A binder that settles on the exposed strands of a protein faces a mixed chemical problem: it has to cover aromatic and aliphatic side chains while giving the polar groups among them partners to replace the water they lose. Here the target is a cellulase from Actinoplanes, possibly a single domain of the enzyme, and the binder is a 70-residue minibinder. All structures and binding outcomes below are predictions from a computational model, and none comes from an assay.

Target sequence: MASPSASSSPTPSKTKAAKPPAPVRTSASPTPPAPAAAFTARYRTTASWDTGFIGYVQVTNAGDAPGAWSVTVTYPSSAGVTIIGTWNAQRSGTTFTGDTLAPGASASFGFSANKQVRGKVKPSGCTVAGASCRIG

Starting binder sequence: QYFEFDFEGNMTPAELEQFVRAALRQARANGDNYREIIRPFARYLREELGLSEEYVEELIEKVMREELAQ

Backbone model:
Amino acid sequence: MASPSASSSPTPSKTKAAKPPAPVRTSASPTPPAPAAAFTARYRTTASWDTGFIGYVQVTNAGDAPGAWSVTVTYPSSAGVTIIGTWNAQRSGTTFTGDTLAPGASASFGFSANKQVRGKVKPSGCTVAGASCRIG
Amino acid sequence: QYFEFDFEGNMTPAELEQFVRAALRQARANGDNYREIIRPFARYLREELGLSEEYVEELIEKVMREELAQ
Repeated sequence: MASPSASSSPTPSKTKAAKPPAPVRTSASPTPPAPAAAFTARYRTTASWDTGFIGYVQVTNAGDAPGAWSVTVTYPSSAGVTIIGTWNAQRSGTTFTGDTLAPGASASFGFSANKQVRGKVKPSGCTVAGASCRIG
Repeated sequence: QYFEFDFEGNMTPAELEQFVRAALRQARANGDNYREIIRPFARYLREELGLSEEYVEELIEKVMREELAQ
């Protein structure tokens, strides 16, 4: 008998399915969600030429509380994008911040950039407060 | 070379000024010929947005004057 091995060797003490998530701790009594800001944004490349482009973003507070916003736009590194100037926002790298928007209010900002590729450059990502922007 | 413009909705006069200002600042930073960037934009403003040639020229000149004063 050449050793019929039933065991796959590891003592699989923890082969049970992942435990269902613990019950989300809910309030003991119904509590409405607190008012919160909730941002949406839309990015467009409003002008593009062989060596540069202009980006433009509209940000809306679709929530029910005021809040400041932050938008991050990323581009493929192969495009060699460098942001040159910015209006209506503060910039750090490719993150743009603005002042408090009231519920339902919108703001817009824009920036100019160099690129090292002749064709169009589309963002590889765009987020507003962690949510995706609409691109296009 | 190509130029592509993709404006949605109505841009305000202040936003148009910022657009021109951004193009000028980029051209100065790169040593580019600003007019080669702005000329297709000016045509777009006239033909797609219906702005008068006089208005477009005044807008561009206003921005250039303001930027040179810095």

Each variant is made from the parent, the best design up to that point, and every mutation is in the binder. The starting design cannot be placed on the target with confidence.

## Variant 1: Y2Q and F7H

Two aromatic residues in the binder's N-terminal loop, neither with an assignable contact, become more polar. The variant is predicted to bind worse. Its placement is also uncertain, so contacts offer no explanation.

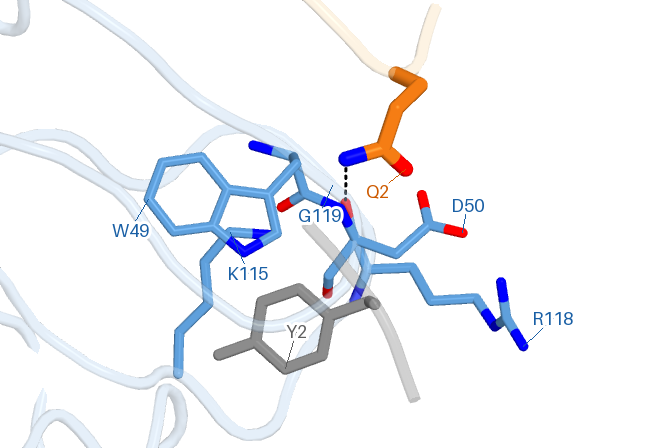
Y2Q, with the old binder overlaid on the new pose, showing the old side chain in gray, the new in orange, and target W49, D50, K115, R118 and G119 in blue. Throughout, dashed lines are the polar contacts of just the one model drawn; some don't hold up in repeat predictions, and the text doesn't count them.

## Variant 2: F19Y

F19Y adds a hydroxyl to a ring in helix 1 whose partners are undefined. The mutation is expected to reduce affinity, and no reliable pose emerges to show why.

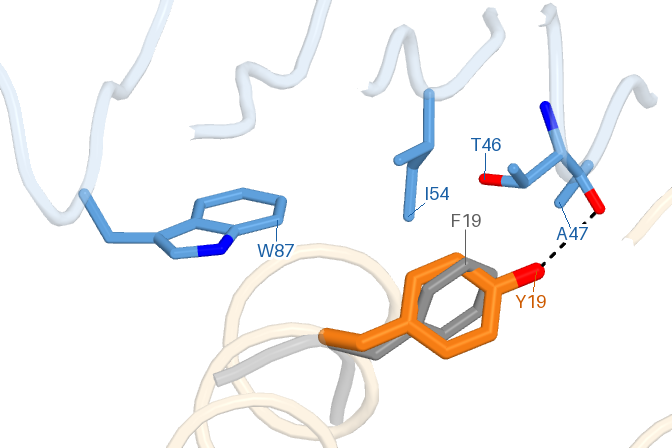
F19Y with target T46, A47, I54 and W87.

## Variant 3: D6E

D6E lengthens an acidic loop residue, without established contacts, by one methylene. Although it preserves the charge, it is predicted to be harmful. The binding mode remains unresolved.

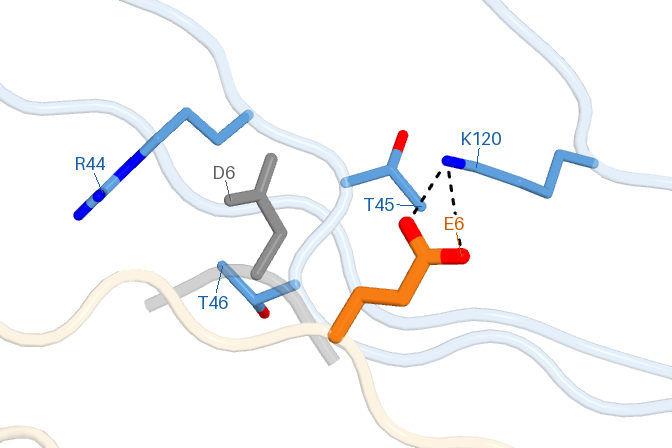
D6E with target R44, T45, T46 and K120.

## Variant 4: D6E and A23R

D6E is paired with A23R, which puts a long cationic side chain in helix 1; neither original residue has known partners. The pair is predicted to bind worse, again without a dependable pose. Since D6E is unfavorable alone, the effect of A23R is unclear.

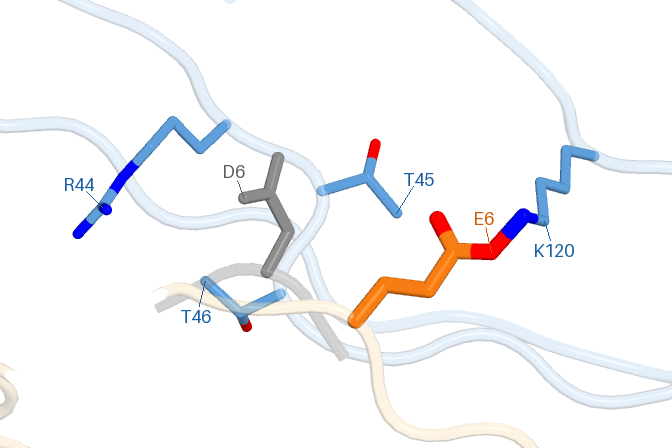
D6E in the double mutant, with target R44, T45, T46 and K120.

## Variant 5: E4Y

E4Y exchanges a loop carboxylate of unknown role for an aromatic ring. Affinity is expected to fall, and the modelled complex is too uncertain to suggest a cause.

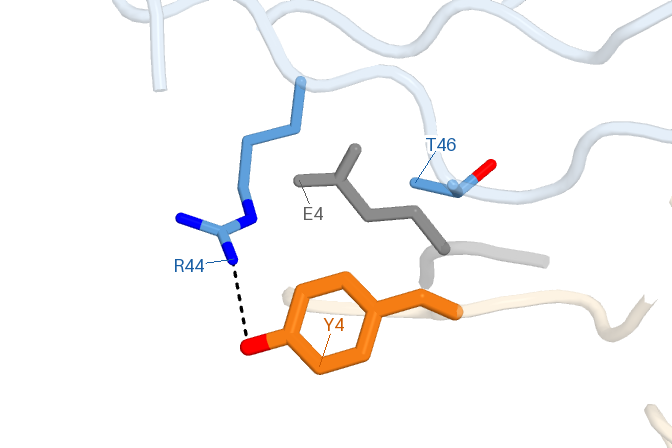
E4Y with target R44 and T46, the old binder overlaid on the new pose.

## Variant 6: F5I

F5I replaces a loop phenylalanine, whose contacts cannot be assigned, with a branched aliphatic residue. It is predicted to be harmful, and the binder still lacks a settled position.

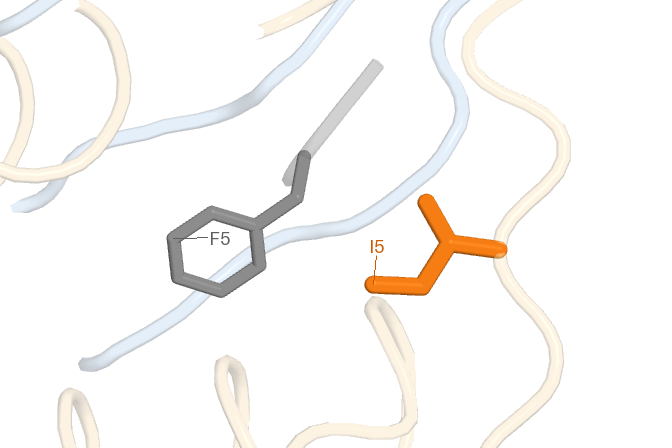
F5I, with the old binder overlaid on the new pose and no target residue near enough to draw.

## Variant 7: I37Q

I37Q puts an amide at a hydrophobic position in helix 2 with no defined target partner. This variant is predicted to bind worse, with no trustworthy interface to interpret. The starting design remains the parent.

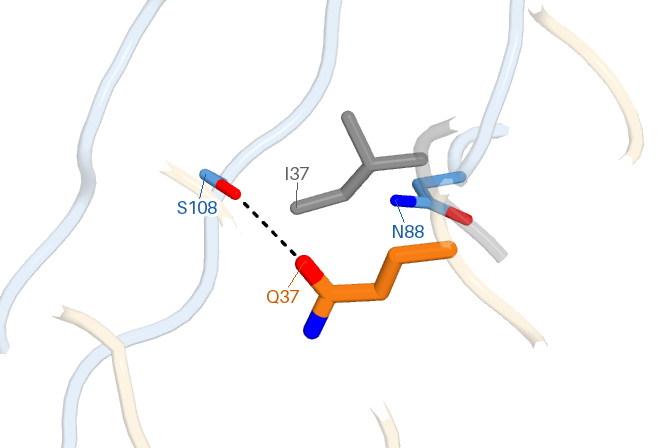
I37Q with target N88 and S108, the old binder overlaid on the new pose.

## Variant 8: E15D

E15D shortens an acidic side chain in helix 1 that has no assignable contacts. The variant is predicted to bind better and becomes the parent. The binder now adopts a credible pose, in which D15 hydrogen bonds to target Y56 and S108 and rests against the Y56 ring. The shorter, less flexible side chain probably holds its carboxylate where both hydroxyls can reach it.

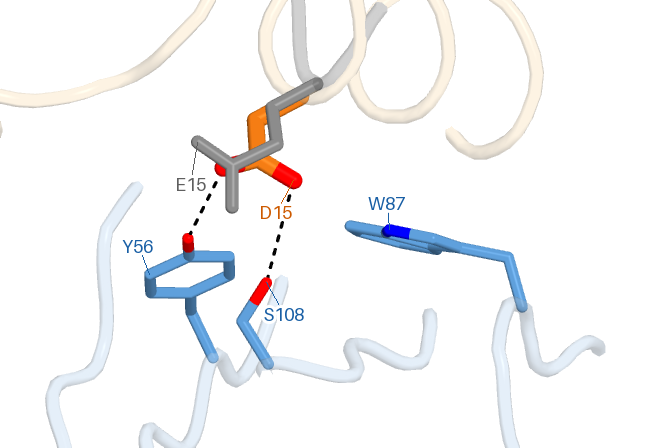
E15D with target Y56, W87 and S108.

## Variant 9: D15L

D15L replaces the carboxylate that engages target Y56 and S108 with a hydrocarbon of similar shape. It is expected to reduce affinity sharply. The defined pose disappears, suggesting that this position depends on accepting hydrogen bonds, which leucine cannot do.

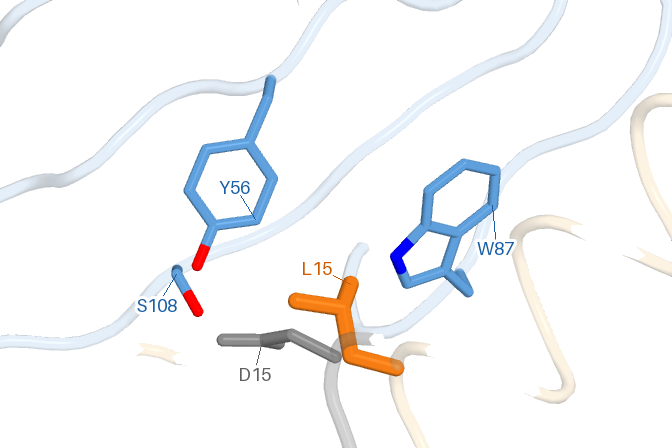
D15L with target Y56, W87 and S108.

## Variant 10: Q26E

Q26E converts an amide in helix 1 to an acid. In the parent, Q26 lies against target W49 and hydrogen bonds to target N114 and the backbone of A113. The variant is predicted to bind far worse and can no longer be placed reliably. Glutamate lacks the amide's hydrogen bond donor, and burying a charge beside the indole is likely to be costly.

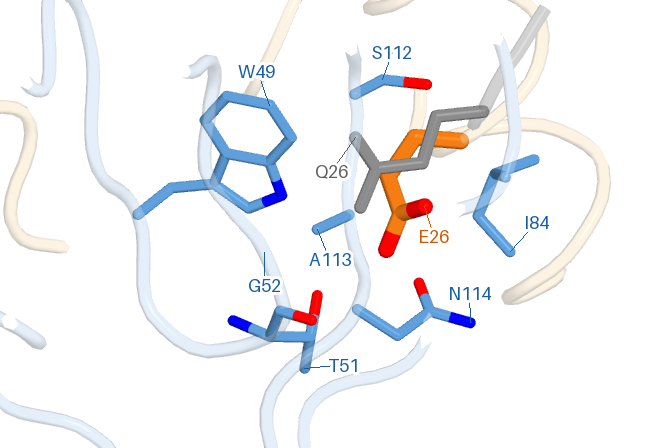
Q26E with target W49, T51, A113, N114 and their neighbors.

## Variant 11: E8P

E8P puts proline in the binder's loop in place of a glutamate that forms salt bridges with target R42 and R44 and lies along R44. The mutation is expected to enhance affinity greatly and is carried forward with E15D.

P8 gives up the salt bridges and sits against target Y56. Helix 1 adjusts as well: binder F19 trades target A47 for Y56, while binder A22 meets target I54 and forms a backbone hydrogen bond to S112. Binder M11 leaves target Y56, and D15 loses its bond to target S108. Proline pairs well with aromatic rings and restricts the backbone, which may be worth more than salt bridges that compete with water.

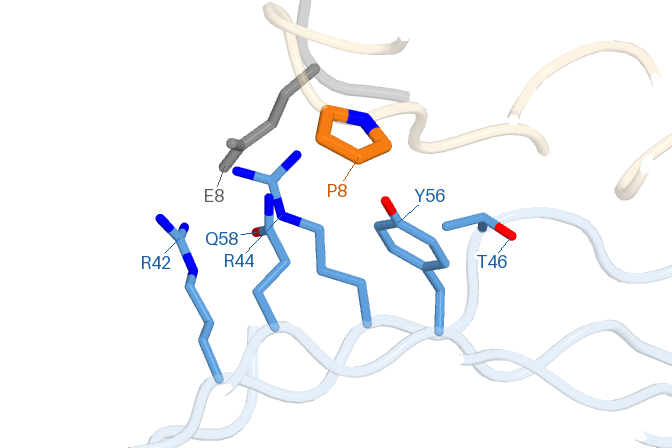
E8P with target R42, R44, T46, Y56 and Q58.

## Variant 12: Q26L and R46L

Both positions become leucine. Q26 now hydrogen bonds to target W49, T51 and N114 and contacts W49 and G52, whereas binder R46, in helix 2, has no persistent target partner. The variant is predicted to bind worse.

L26 nestles among target W49, G52, I84, S112 and A113. Binder M11 regains target Y56 and D15 bonds to target W87 and S108, but binder F7, A22 and A23 lose their links to target T46, S112 and W49, respectively. The cost could lie in these losses, in the missing amide or in an effect of R46L on the binder's fold.

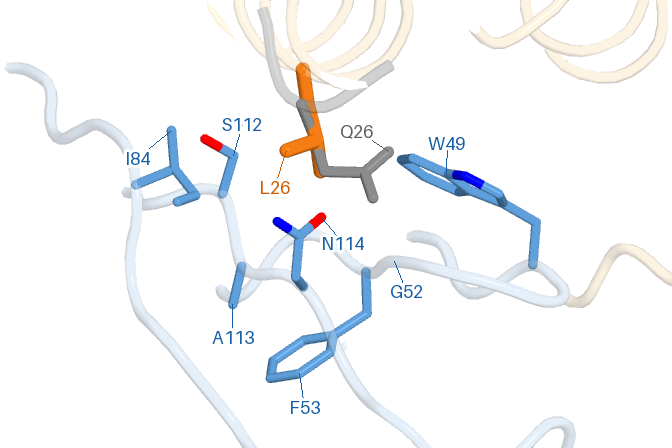
Q26L with target W49, G52, I84, S112, A113 and their neighbors.

## Variant 13: F3Y

F3Y adds a hydroxyl to the loop phenylalanine that leans on target W49. It is predicted to be very harmful. Y3 still contacts W49, but binder A22 loses target I54 and S112, and binder A23 loses W49, while M11 and D15 make the same gains as in variant 12. The hydroxyl may be poorly accommodated and shift helix 1, although the contacts do not readily explain so large a penalty.

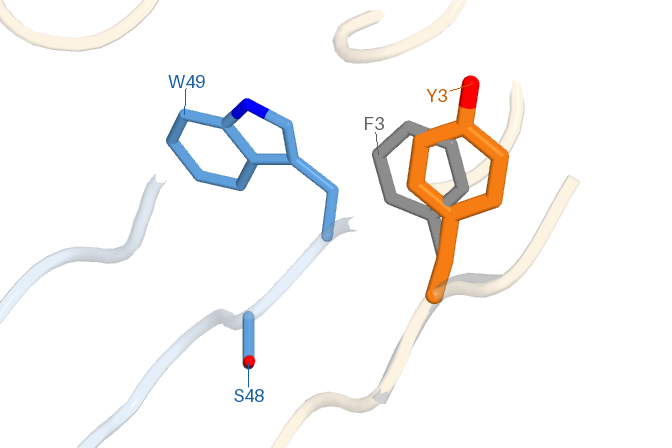
F3Y with target S48 and W49.

## Variant 14: F7L and Q26L

Q26L again removes the amide bonded to target W49, T51 and N114. It is joined by F7L, at a loop position that contacts target T46 and hydrogen bonds through its backbone to target R44. The variant is predicted to bind better, and both mutations enter the parent.

L7 keeps both interactions, and L26 fits against target W49, I84, S112 and A113. Binder M11 returns to target Y56, and D15 adds bonds to target W87 and N88. Meanwhile binder F19 leaves Y56, and A22 loses target I54 and S112. A smaller residue at position 7 may let the interface settle around L26, but the contrast with variant 12 could equally reflect keeping binder R46.

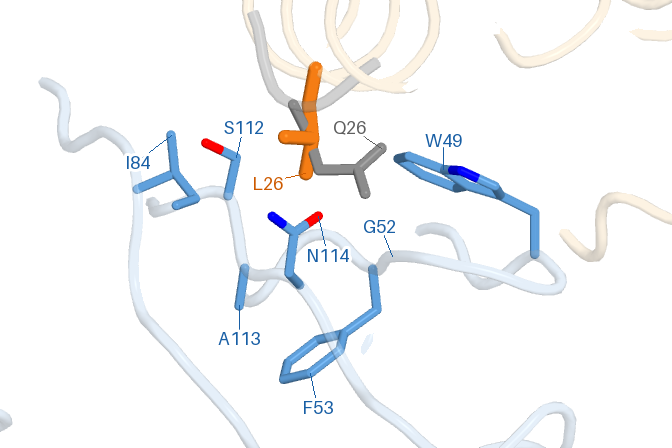
Q26L with target W49, I84, S112, A113 and their neighbors.

## Variant 15: F5E

F5E places a charge where a loop phenylalanine covers target A47. A large drop in affinity is expected, and the pose becomes indeterminate. A carboxylate is probably a poor partner for the alanine methyl group. Since isoleucine is also unfavorable in the starting design, the ring's size or shape may matter too.

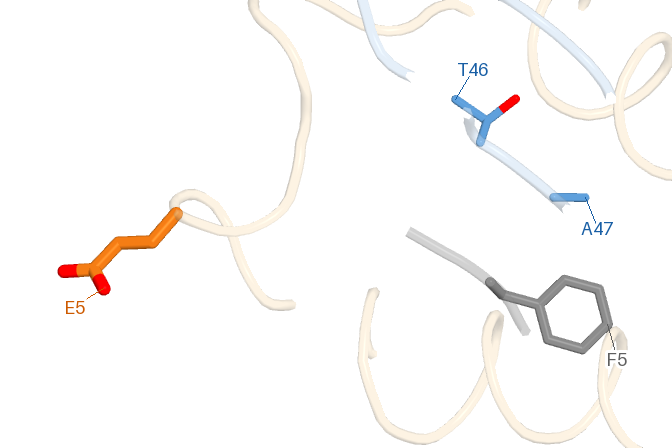
F5E with target T46 and A47, the variant overlaid on the parent's pose.

## Variant 16: Y2N and N10D

These mutations alter two loop residues: Y2, which only grazes target S48, W49 and D50, and N10, which hydrogen bonds to target Q58. Together they are predicted to be harmless but of no clear benefit, so the parent is retained. N2 is just as peripheral and D10 keeps the bond to Q58, which plausibly explains the tolerance.

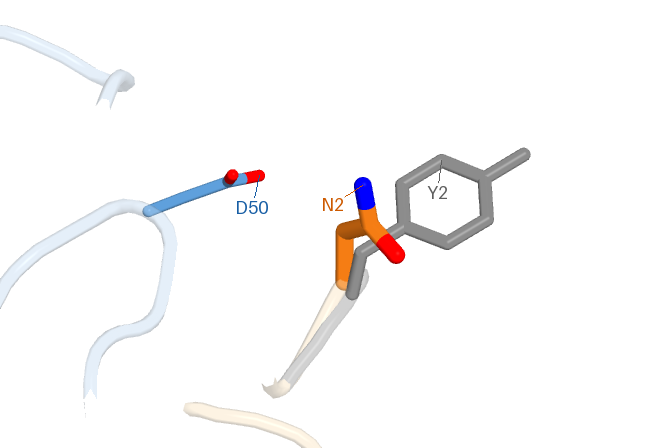
Y2N with target D50.

## Variant 17: F3Y and E36V

F3Y, at the contact with target W49, is combined with E36V, at a helix 2 position with no lasting target contact. The variant is predicted to bind worse. Y3 stays on W49 and V36 gains no partner, while binder F19 loses target W87, A23 loses target I54, and N30 loses its bond to target T51. Variant 13 makes the tyrosine a likely cause, though valine's low helix propensity could contribute.

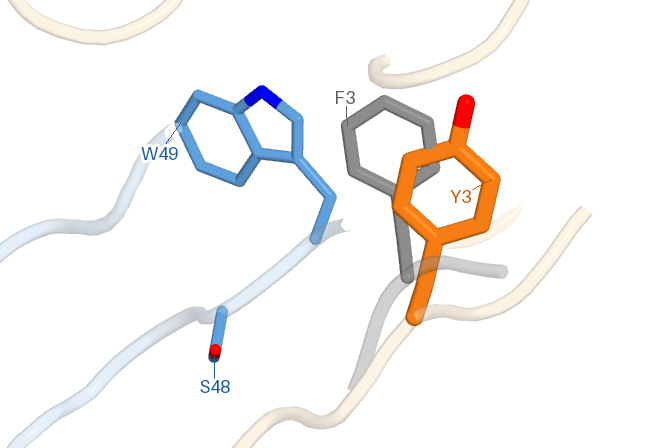
F3Y in the double mutant, with target S48 and W49.

## Variant 18: L7F and F41M

L7F restores the ring at the position touching target R44 and T46, and F41M changes a helix 2 residue that does not consistently reach the target. The pair is expected to reduce affinity. F7 keeps the backbone bond to R44 but not the T46 contact; binder L26 gains target G52, and N30 loses its bond to target T51. Leucine may fit position 7 better, but M41, still without a target partner, could also disturb the binder's own packing.

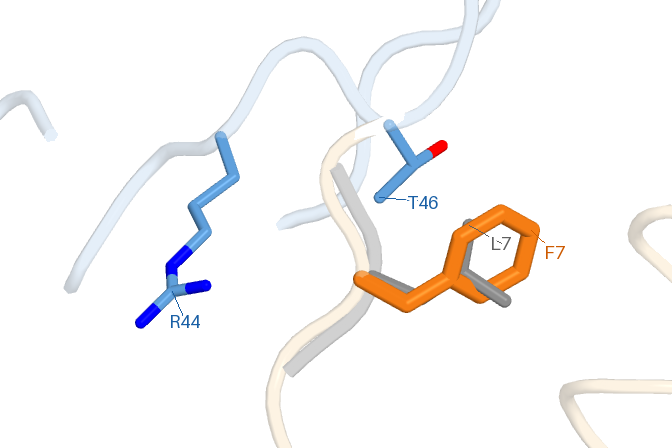
L7F with target R44 and T46.

## The final design

The best design is variant 14, carrying F7L, E8P, E15D and Q26L. It is predicted to bind far better than the starting design, with a confidently modelled interface.

Final binder sequence: QYFEFDLPGNMTPADLEQFVRAALRLARANGDNYREIIRPFARYLREELGLSEEYVEELIEKVMREELAQ

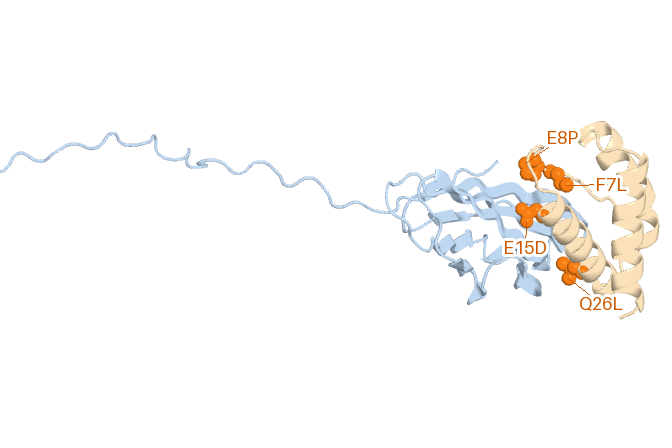
The final complex, with the target in pale blue, the binder in pale orange, and the side chains introduced by F7L, E8P, E15D and Q26L as orange spheres.

## What this target wants

The predictions favor an extended binder segment running along a target strand, with binder E4 and D6 pairing backbone to backbone with target S48 and T46, and D6 forming a salt bridge to target R44. This segment is best served by phenylalanine at positions 3 and 5, against target W49 and A47, and proline at 8, against target R44 and Y56.

In helix 1, they favor aspartate at position 15, bonded to target Y56, W87, N88 and S108. Binder F19, A22, A23 and A27 supply a nonpolar face over target W49, I54 and W87, while binder N30 and D32 add hydrogen bonds around target T51. Leucines at 7 and 26 are favored as a pair, with neither tested alone.

The predictions argue most strongly against glutamate at binder positions 5 or 26, leucine at 15 and tyrosine at 3. Positions 2 and 10 tolerate the polar replacements tried, and no variant that alters helix 2 is predicted to help.